# Design review of a nanobody against a streptococcal ASCH protein

The starting design was a 117-residue nanobody modelled against the ASCH protein of the Streptococcus anginosus group, which it met with all three CDR loops and part of its framework. Every structure and binding outcome described here was computed, not measured.

Target sequence: MNLIELSGKYPRAEVWAHPDEFPNLYDLTLRGVKQATSSWFEEYEKDKESLPKVGEVSIMLDRMENPSRALVMVTKEVLVRPFHQVTAEEAFLEGEGNRSLRDWQTIFGDYWRKTLPEEGLEF

Starting nanobody: QVQLQESGGGLVQPGGSLRLSCAASGSDVIFSRFGWYRQAPGKQRELVAAIFPQNIAVYADSVKGRFTISRDNAKNTVYLQMNSLKPEDTAVYYCTAAARDTYTFYWGQGTQVTVSS

Structure prediction before any mutation:
């Protein structure tokens, strides 16, 4: 099934991709290494978007420009918690870096310290 | 109630270009998706292009490289730039929009595109 047919099959599914500067995250997800993704909660409030709901289908593309592959994703769990309360198990499921909690905190902490002020938010 | 109004259709020679526009009115709803479908005589309606947040766009293989979908969120408007038009692009083109929060999928009334010598 090509991408246009897939998006038509799920006409209400959110279609999204990781930023193109992180090209490996799609393949980590395809291989089952990455089983979770994290976003900053206040961005949902700022953009007036609802959180994903358990059971919702979304379509994750391999990239933003000229996508060619997709994964159908089903939300199994939604957790909202402070940055420092993320557990080692959750960091492992995120599947990034060396999959440790410390590496997760470095990767996501550095990312959010840089990006949140650009949106008028605080880390 | 949301209303979608297409414009920009017409008659054009093979190799020509048209730009379709579709304005959404009647709601403050933020749409998570805009799309263009087309239906040629005797054929089933097919999704031609769709655009999502982050400006991600997908296209039917038959129009890749010739058609470009874009959106202007400030005007609640979606566009379809159609270049290098072929007789097989002749169809009624329908604008669509979807919003997750209202759980509805909206359709325009359609605009005719005819590509003929």
């Amino acid at each position: 099934m090509n991408l246009i047919e897939l998006s038509g099959k799920y006409p209400r599914a959110e279609v999204w991709a990781h930023p193109d500067e992180f090209p490996n995250l799609y393949d980590l997800t395809l291989r089952g290494v990455k089983q979770a993704t994290s976003s900053w909660f206040e961005e949902y409030e700022k953009d007036k978007e609802s959180l994903p709901k358990v059971g919702e289908v979304s379509i994750m593309l391999d990239r933003m420009e000229n996508p060619s592959r997709a994964l159908v994703m089903v939300t199994k769990e939604v957790l909202v918690r402070p940055f420092h309360q993320v557990t080692a198990e959750e960091a492992f499921l995120e599947g990034e870096g060396n999959r440790s909690l410390r590496d997760w905190q470095t990767i996501f902490g550095d990312y959010w310290r840089k990006t949140l002020p650009e949106e008028g938010l605080e880390f | 109630q949301v209303q979608l109004q297409e414009s920009g259709g017409g008659l054009v020679q093979p190799g020509g270009s048209l730009r379709l526009s579709c304005a959404a009115s009647g709601s403050d709803v933020i749409f998570s998706r805009f799309g263009w479908y087309r239906q040629a005589p005797g054929k089933q309606r097919e999704l031609v292009a769709a655009i999502f947040p982050q400006n991600i766009a997908v296209y039917a293989d038959s129009v890749k490289g010739r058609f470009t979908i874009s959106r202007d969120n400030a005007k609640n408007t979606v566009y379809l730039q159609m270049n290098s038009l072929k007789p097989e692009d002749t169809a009624v083109y329908y604008c669509t929009a979807a919003a997750r929060d209202t759980y509805t999928f909206y359709w325009g009334q359609g605009t005719q595109v005819t590509v003929s010598s």

Numbering is sequential along each chain and follows no antibody scheme. In CDR1, Arg33 hydrogen-bonded to the backbone of target Ser7 and Pro11. Framework Leu47 and CDR2 Val58 rested on target Ile4, in a helix. Also in CDR2, Phe52, Gln54 and Ile56 covered a patch formed by target Val15, Trp16, Ala17 and Met64. In CDR3, Arg100 made salt bridges with target Glu14 and Glu56, Asp101 hydrogen-bonded to target Ser50, and Tyr103 and Phe105 lay against target Arg12 and Pro11, respectively.

1. Phe52Tyr, in CDR2, ranked lower than the starting design. The phenylalanine had made a hydrophobic contact with target Val15. Tyrosine adds only a hydroxyl, yet the mutant could not be placed reliably on the target, so no new contacts explained the drop.

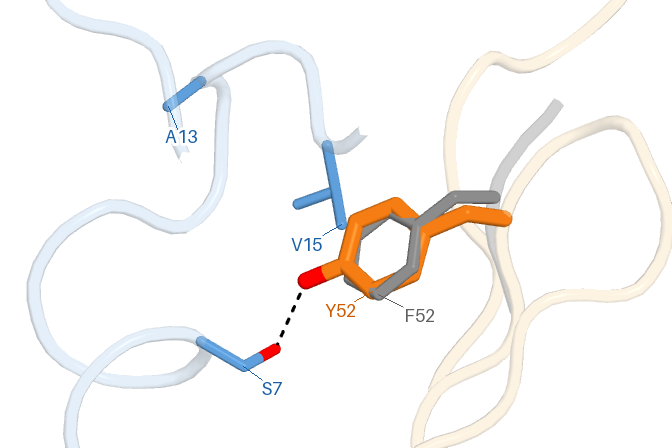
Phe52Tyr beside target Ser7, Ala13 and Val15, with the old side chain gray, the new one orange and target residues blue. Each close-up shows one of several predicted models, with close polar atoms joined by dashes; the description keeps to bonds found in a majority of the models.

2. Arg33Lys in CDR1, combined with Val58Arg in CDR2, was predicted to be strongly deleterious. No dependable binding arrangement emerged. Lysine may have failed to reproduce arginine's hydrogen bonds to the target backbone, or a long, charged residue may have been unsuitable beside target Ile4. The two effects could not be separated.

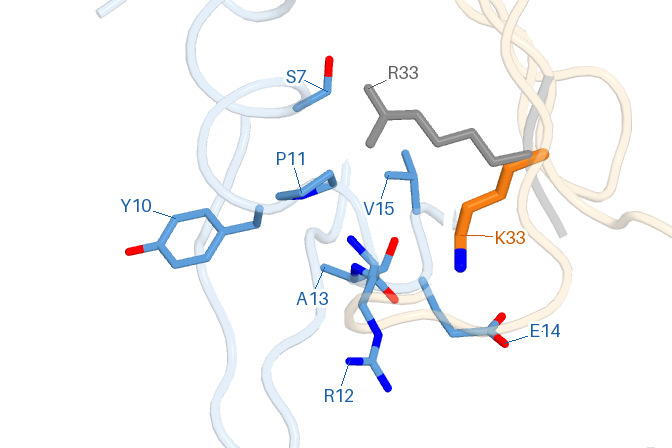
Arg33Lys near target Ser7 and Pro11, with the mutant laid onto the earlier design's pose.

3. With Gln54Met, in CDR2, predicted affinity decreased sharply. Glutamine had hydrogen-bonded to the backbone of target Ala17 and leaned on target Met64. Methionine has no amide for such a bond, which may have mattered, although the mutant's placement was too uncertain to tell.

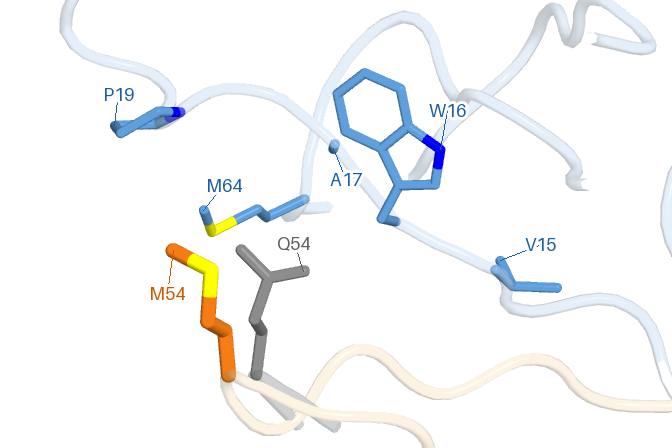
Gln54Met with target Val15, Trp16, Ala17, Pro19 and Met64.

4. Arg33Gln together with the CDR3 mutation Tyr103Leu ranked far lower. The pair removed both the arginine that reached the backbone of target Ser7 and Pro11 and the ring that lay against target Arg12, and no trustworthy complex resulted. Both mutants lacking Arg33 had thus fared badly, but neither changed it alone.

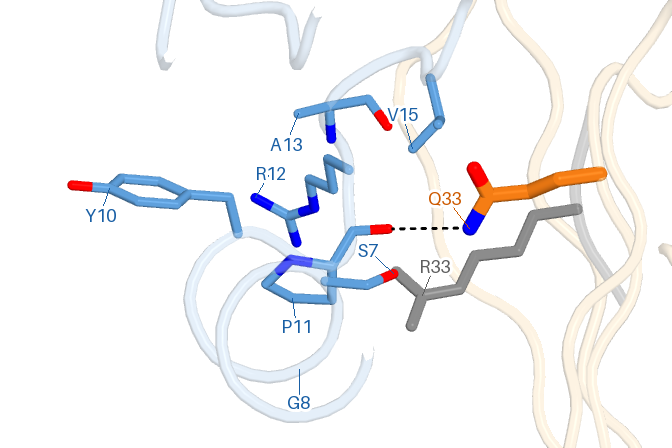
Arg33Gln among target residues including Ser7, Tyr10 and Pro11.

5. Arg100Ser, in CDR3, made the modelled interaction weaker. Arginine had paired with target Glu14 and Glu56 and hydrogen-bonded to target Ser50, whereas serine found no lasting partner. A short, neutral side chain probably could not engage this acidic area. The starting design remained the running best.

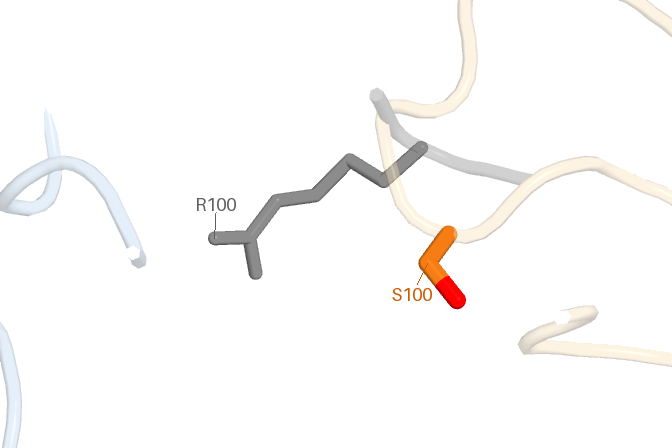
Arg100Ser, with the old binder laid onto the new pose and no target residue near enough to draw.

6. Phe52Tyr combined with Ala98Leu, in CDR3, was predicted to be beneficial, and the pair entered the running best. Tyr52 stayed against target Val15 and added a hydrogen bond to target Ser7. Where alanine had only grazed target Pro11, Leu98 reached target Arg12, whose long carbon chain can support a hydrophobic neighbour. Binder Leu47 and Ala60 gained contacts with target Ser7 and Ile4, respectively, while binder Gln54 lost its partners. Since Phe52Tyr alone had ranked lower, leucine evidently helped in its presence, though leucine was never tested without it.

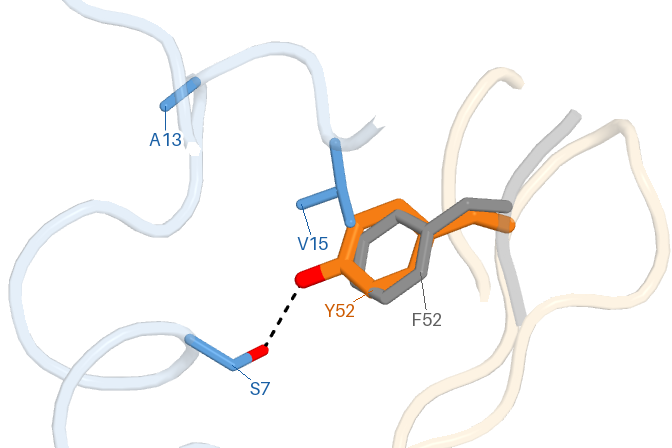
Phe52Tyr in the double mutant, with target Ser7, Ala13 and Val15.

7. The modelled interface deteriorated severely with Ile56Pro, in CDR2. Isoleucine had sat against target Trp16 and Met64, and the mutant had no convincing fit. Proline offers less hydrophobic reach and constrains the backbone, either of which could have unsettled the loop.

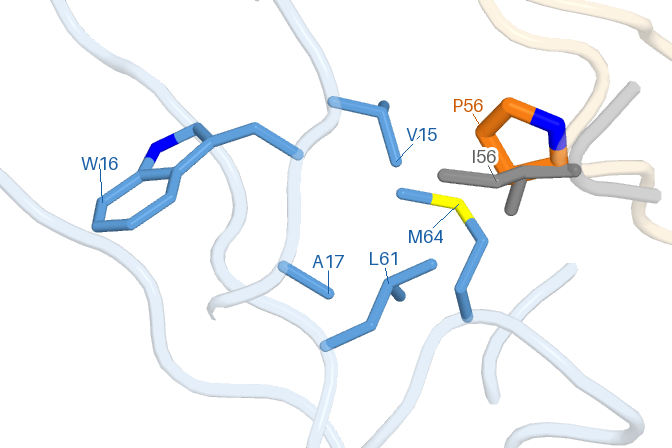
Ile56Pro with target Val15, Trp16, Ala17, Leu61 and Met64.

8. Predicted affinity increased with Ile56Leu, which was carried forward. The side chain exchanged target Trp16 and Met64 for target Leu3 and Pro67, and binder Gln54 returned to Met64. Leucine is the same size as isoleucine but branches farther from the backbone, so the gain probably reflected a better shape for this hydrophobic patch.

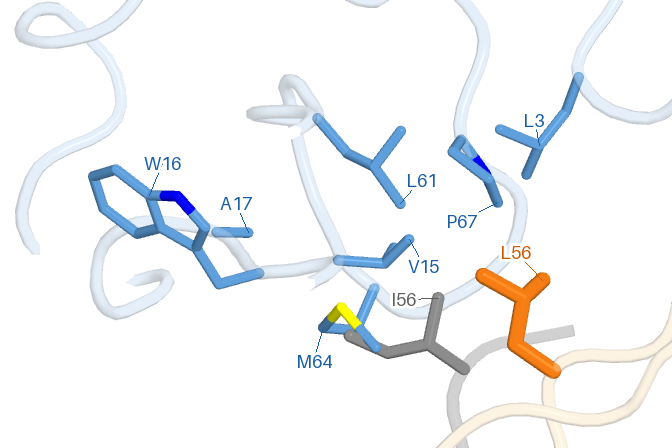
Ile56Leu among target residues including Leu3, Trp16, Met64 and Pro67.

9. Tyr103Pro, in CDR3, was predicted to be neutral and was not kept. By this stage the tyrosine lay against target Glu56, whereas proline only skimmed that residue and target Ser50 and Lys53. The backbone of binder Thr102 gained a hydrogen bond to Lys53 as that of binder Asp101 lost its bond to Ser50. Either the ring contributed little or these changes offset its loss.

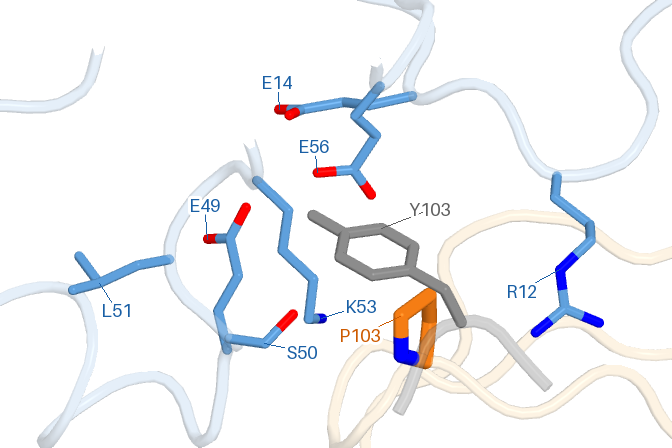
Tyr103Pro near target Ser50, Lys53 and Glu56.

10. Leu56Tyr made the modelled interaction much weaker. Tyrosine retained leucine's contacts with target Leu3 and Pro67 and also reached target Leu61, so its own contacts did not explain the result. Elsewhere, binder Phe105 left target Arg12 and several hydrogen bonds rearranged. The larger, more polar ring may have shifted how the nanobody sat.

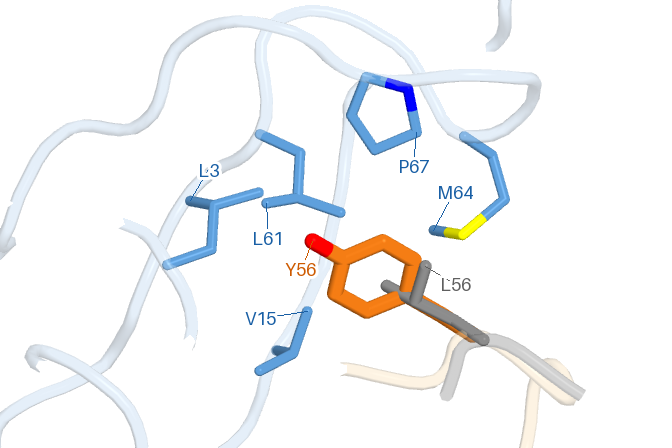
Leu56Tyr with target Leu3, Val15, Leu61, Met64 and Pro67.

11. Tyr52Thr ranked far below the running best. Threonine still touched target Val15 but no longer reached target Ser7. Nearby, binder Gln54 came away from target Met64, and binder Leu56 from target Leu3 and Pro67. New hydrogen bonds from binder Arg33 did not compensate, suggesting that the aromatic ring helped seat CDR2 as a whole.

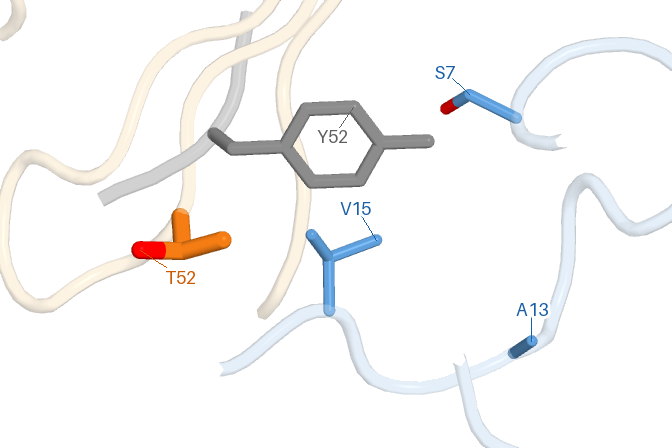
Tyr52Thr beside target Ser7, Ala13 and Val15.

12. Pro53Gln in CDR2, with the reversion Leu98Ala, left predicted affinity about the same, and neither was adopted. Proline had only brushed target Met64, and glutamine made no consistent contact. Alanine gave up most of the contact with target Arg12, while binder Gln54 and Arg100 gained hydrogen bonds to the target backbone. Leu98 therefore seemed dispensable in this setting, though opposing effects of the two mutations could have cancelled.

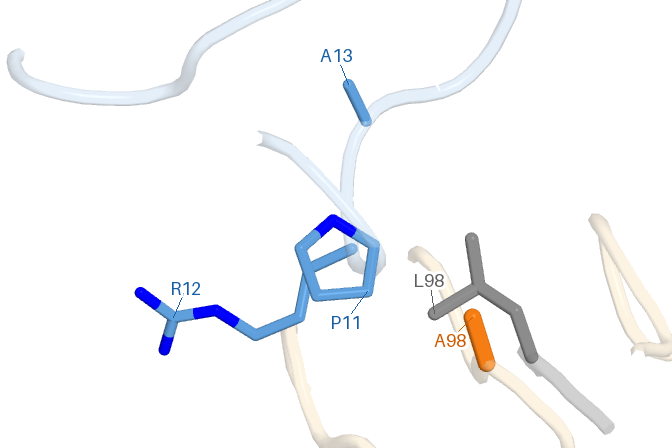
Leu98Ala beside target Pro11, Arg12 and Ala13.

13. Ser32Tyr, in CDR1, was predicted to be highly deleterious. Serine had been just within reach of target Glu14, and tyrosine found no stable contact. Binder Leu56 also lost target Leu3, and binder Arg100 lost target Glu49. The bulky ring may have been accommodated only by disturbing other parts of the interface.

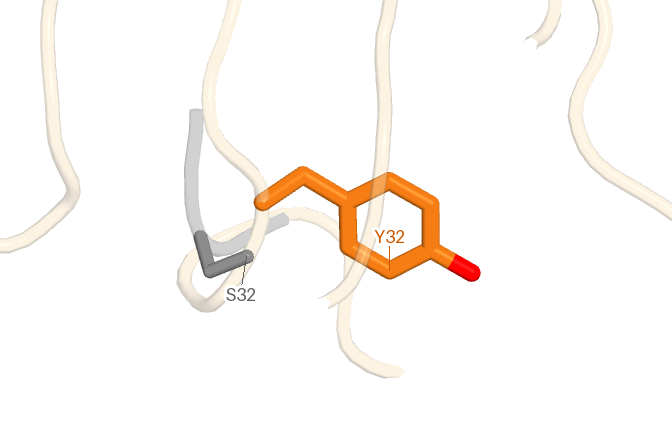
Ser32Tyr, with the old binder laid onto the new pose and no target residue close enough to show.

14. The modelled interface improved with Tyr103Lys, and this mutant became the running best. Lysine lay along target Glu56 as tyrosine had, and added a salt bridge to it. Binder Ser32 also gained a hydrogen bond to target Glu14. Because replacing the ring with proline had been neutral, the benefit most likely came from placing a positive charge beside the glutamate.

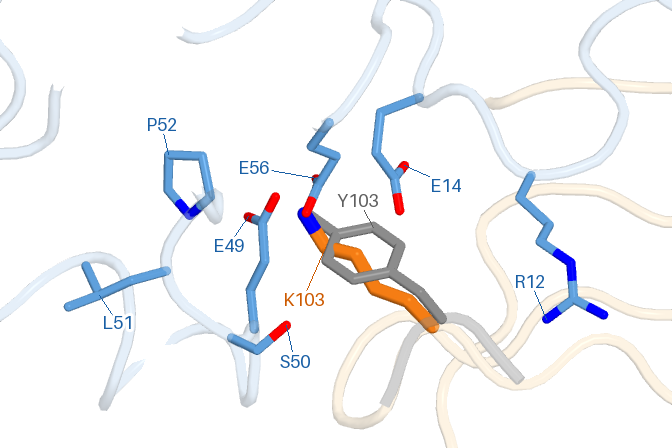
Tyr103Lys among target residues including Arg12, Glu14 and Glu56.

15. Val58Ala ranked about level with the running best, and valine was retained. Alanine preserved the contacts with target Leu3 and Ile4, while binder Arg33 traded partners along the target backbone. A methyl group appeared sufficient against this hydrophobic face of the helix.

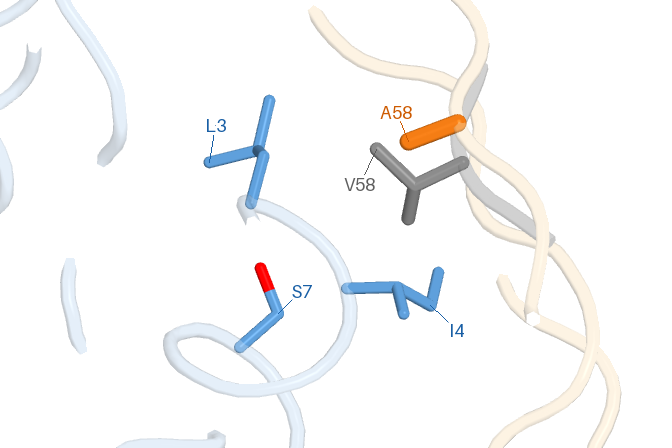
Val58Ala beside target Leu3, Ile4 and Ser7.

16. Asp101Glu, in CDR3, left the modelled interaction essentially unchanged and was not carried forward. Aspartate had used its backbone to hydrogen-bond with target Ser50 and the backbone of target Lys48. Glutamate kept the Ser50 bond and simply rested against Lys48. Reliance on main-chain atoms may explain why the extra length mattered little.

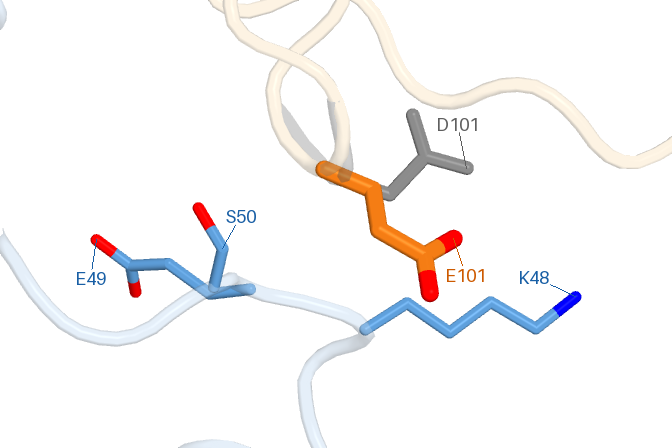
Asp101Glu beside target Lys48, Glu49 and Ser50.

The best design overall was mutant 14, which carried Phe52Tyr, Ile56Leu, Ala98Leu and Tyr103Lys. It ranked far higher than the starting design, and its interface was predicted with confidence.

Final nanobody: QVQLQESGGGLVQPGGSLRLSCAASGSDVIFSRFGWYRQAPGKQRELVAAIYPQNLAVYADSVKGRFTISRDNAKNTVYLQMNSLKPEDTAVYYCTALARDTKTFYWGQGTQVTVSS

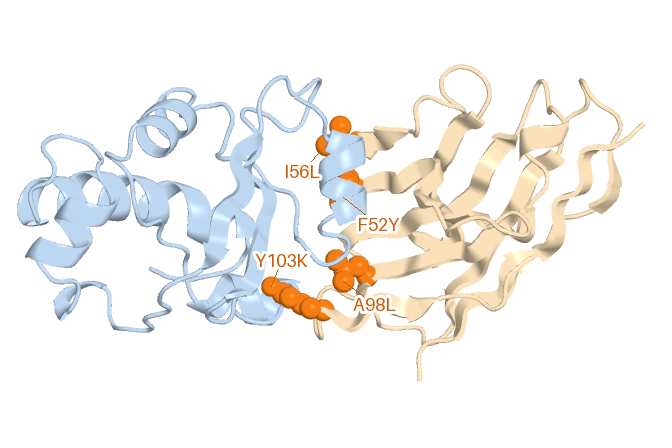
The final complex, with the target pale blue, the binder pale orange and the side chains that differ from the start as orange spheres.

The predictions favored a binder with closely fitted hydrophobic side chains in CDR2. Tyrosine at binder position 52 spanned target Ser7 and Val15, although it was unfavorable alone and was adopted only with Leu98. Leucine at 56 suited target Leu3 and Pro67, and glutamine at 54 lay against target Met64. Valine or alanine at 58 covered target Leu3 and Ile4, with framework Leu47 alongside.

Toward the target's acidic surface, the predictions favored long, positively charged CDR3 side chains: Lys103 against target Glu56, and Arg100, which ended beside target Asp47 and Glu49. Position 101 accepted either acidic residue. Binder Arg33, Leu98 and Phe105 covered the target loop at Pro11 and Arg12, and the small, polar binder Ser32 reached target Glu14. Arg33 looked worth keeping, though only double mutants tested it, and Leu47 and Phe105 were never varied.

The predictions disfavored tyrosine at binder positions 32 and 56, proline at 56, threonine at 52, methionine at 54 and serine at 100. Several much lower-ranked mutants gained hydrogen bonds, so new bonds alone were a poor guide to predicted affinity.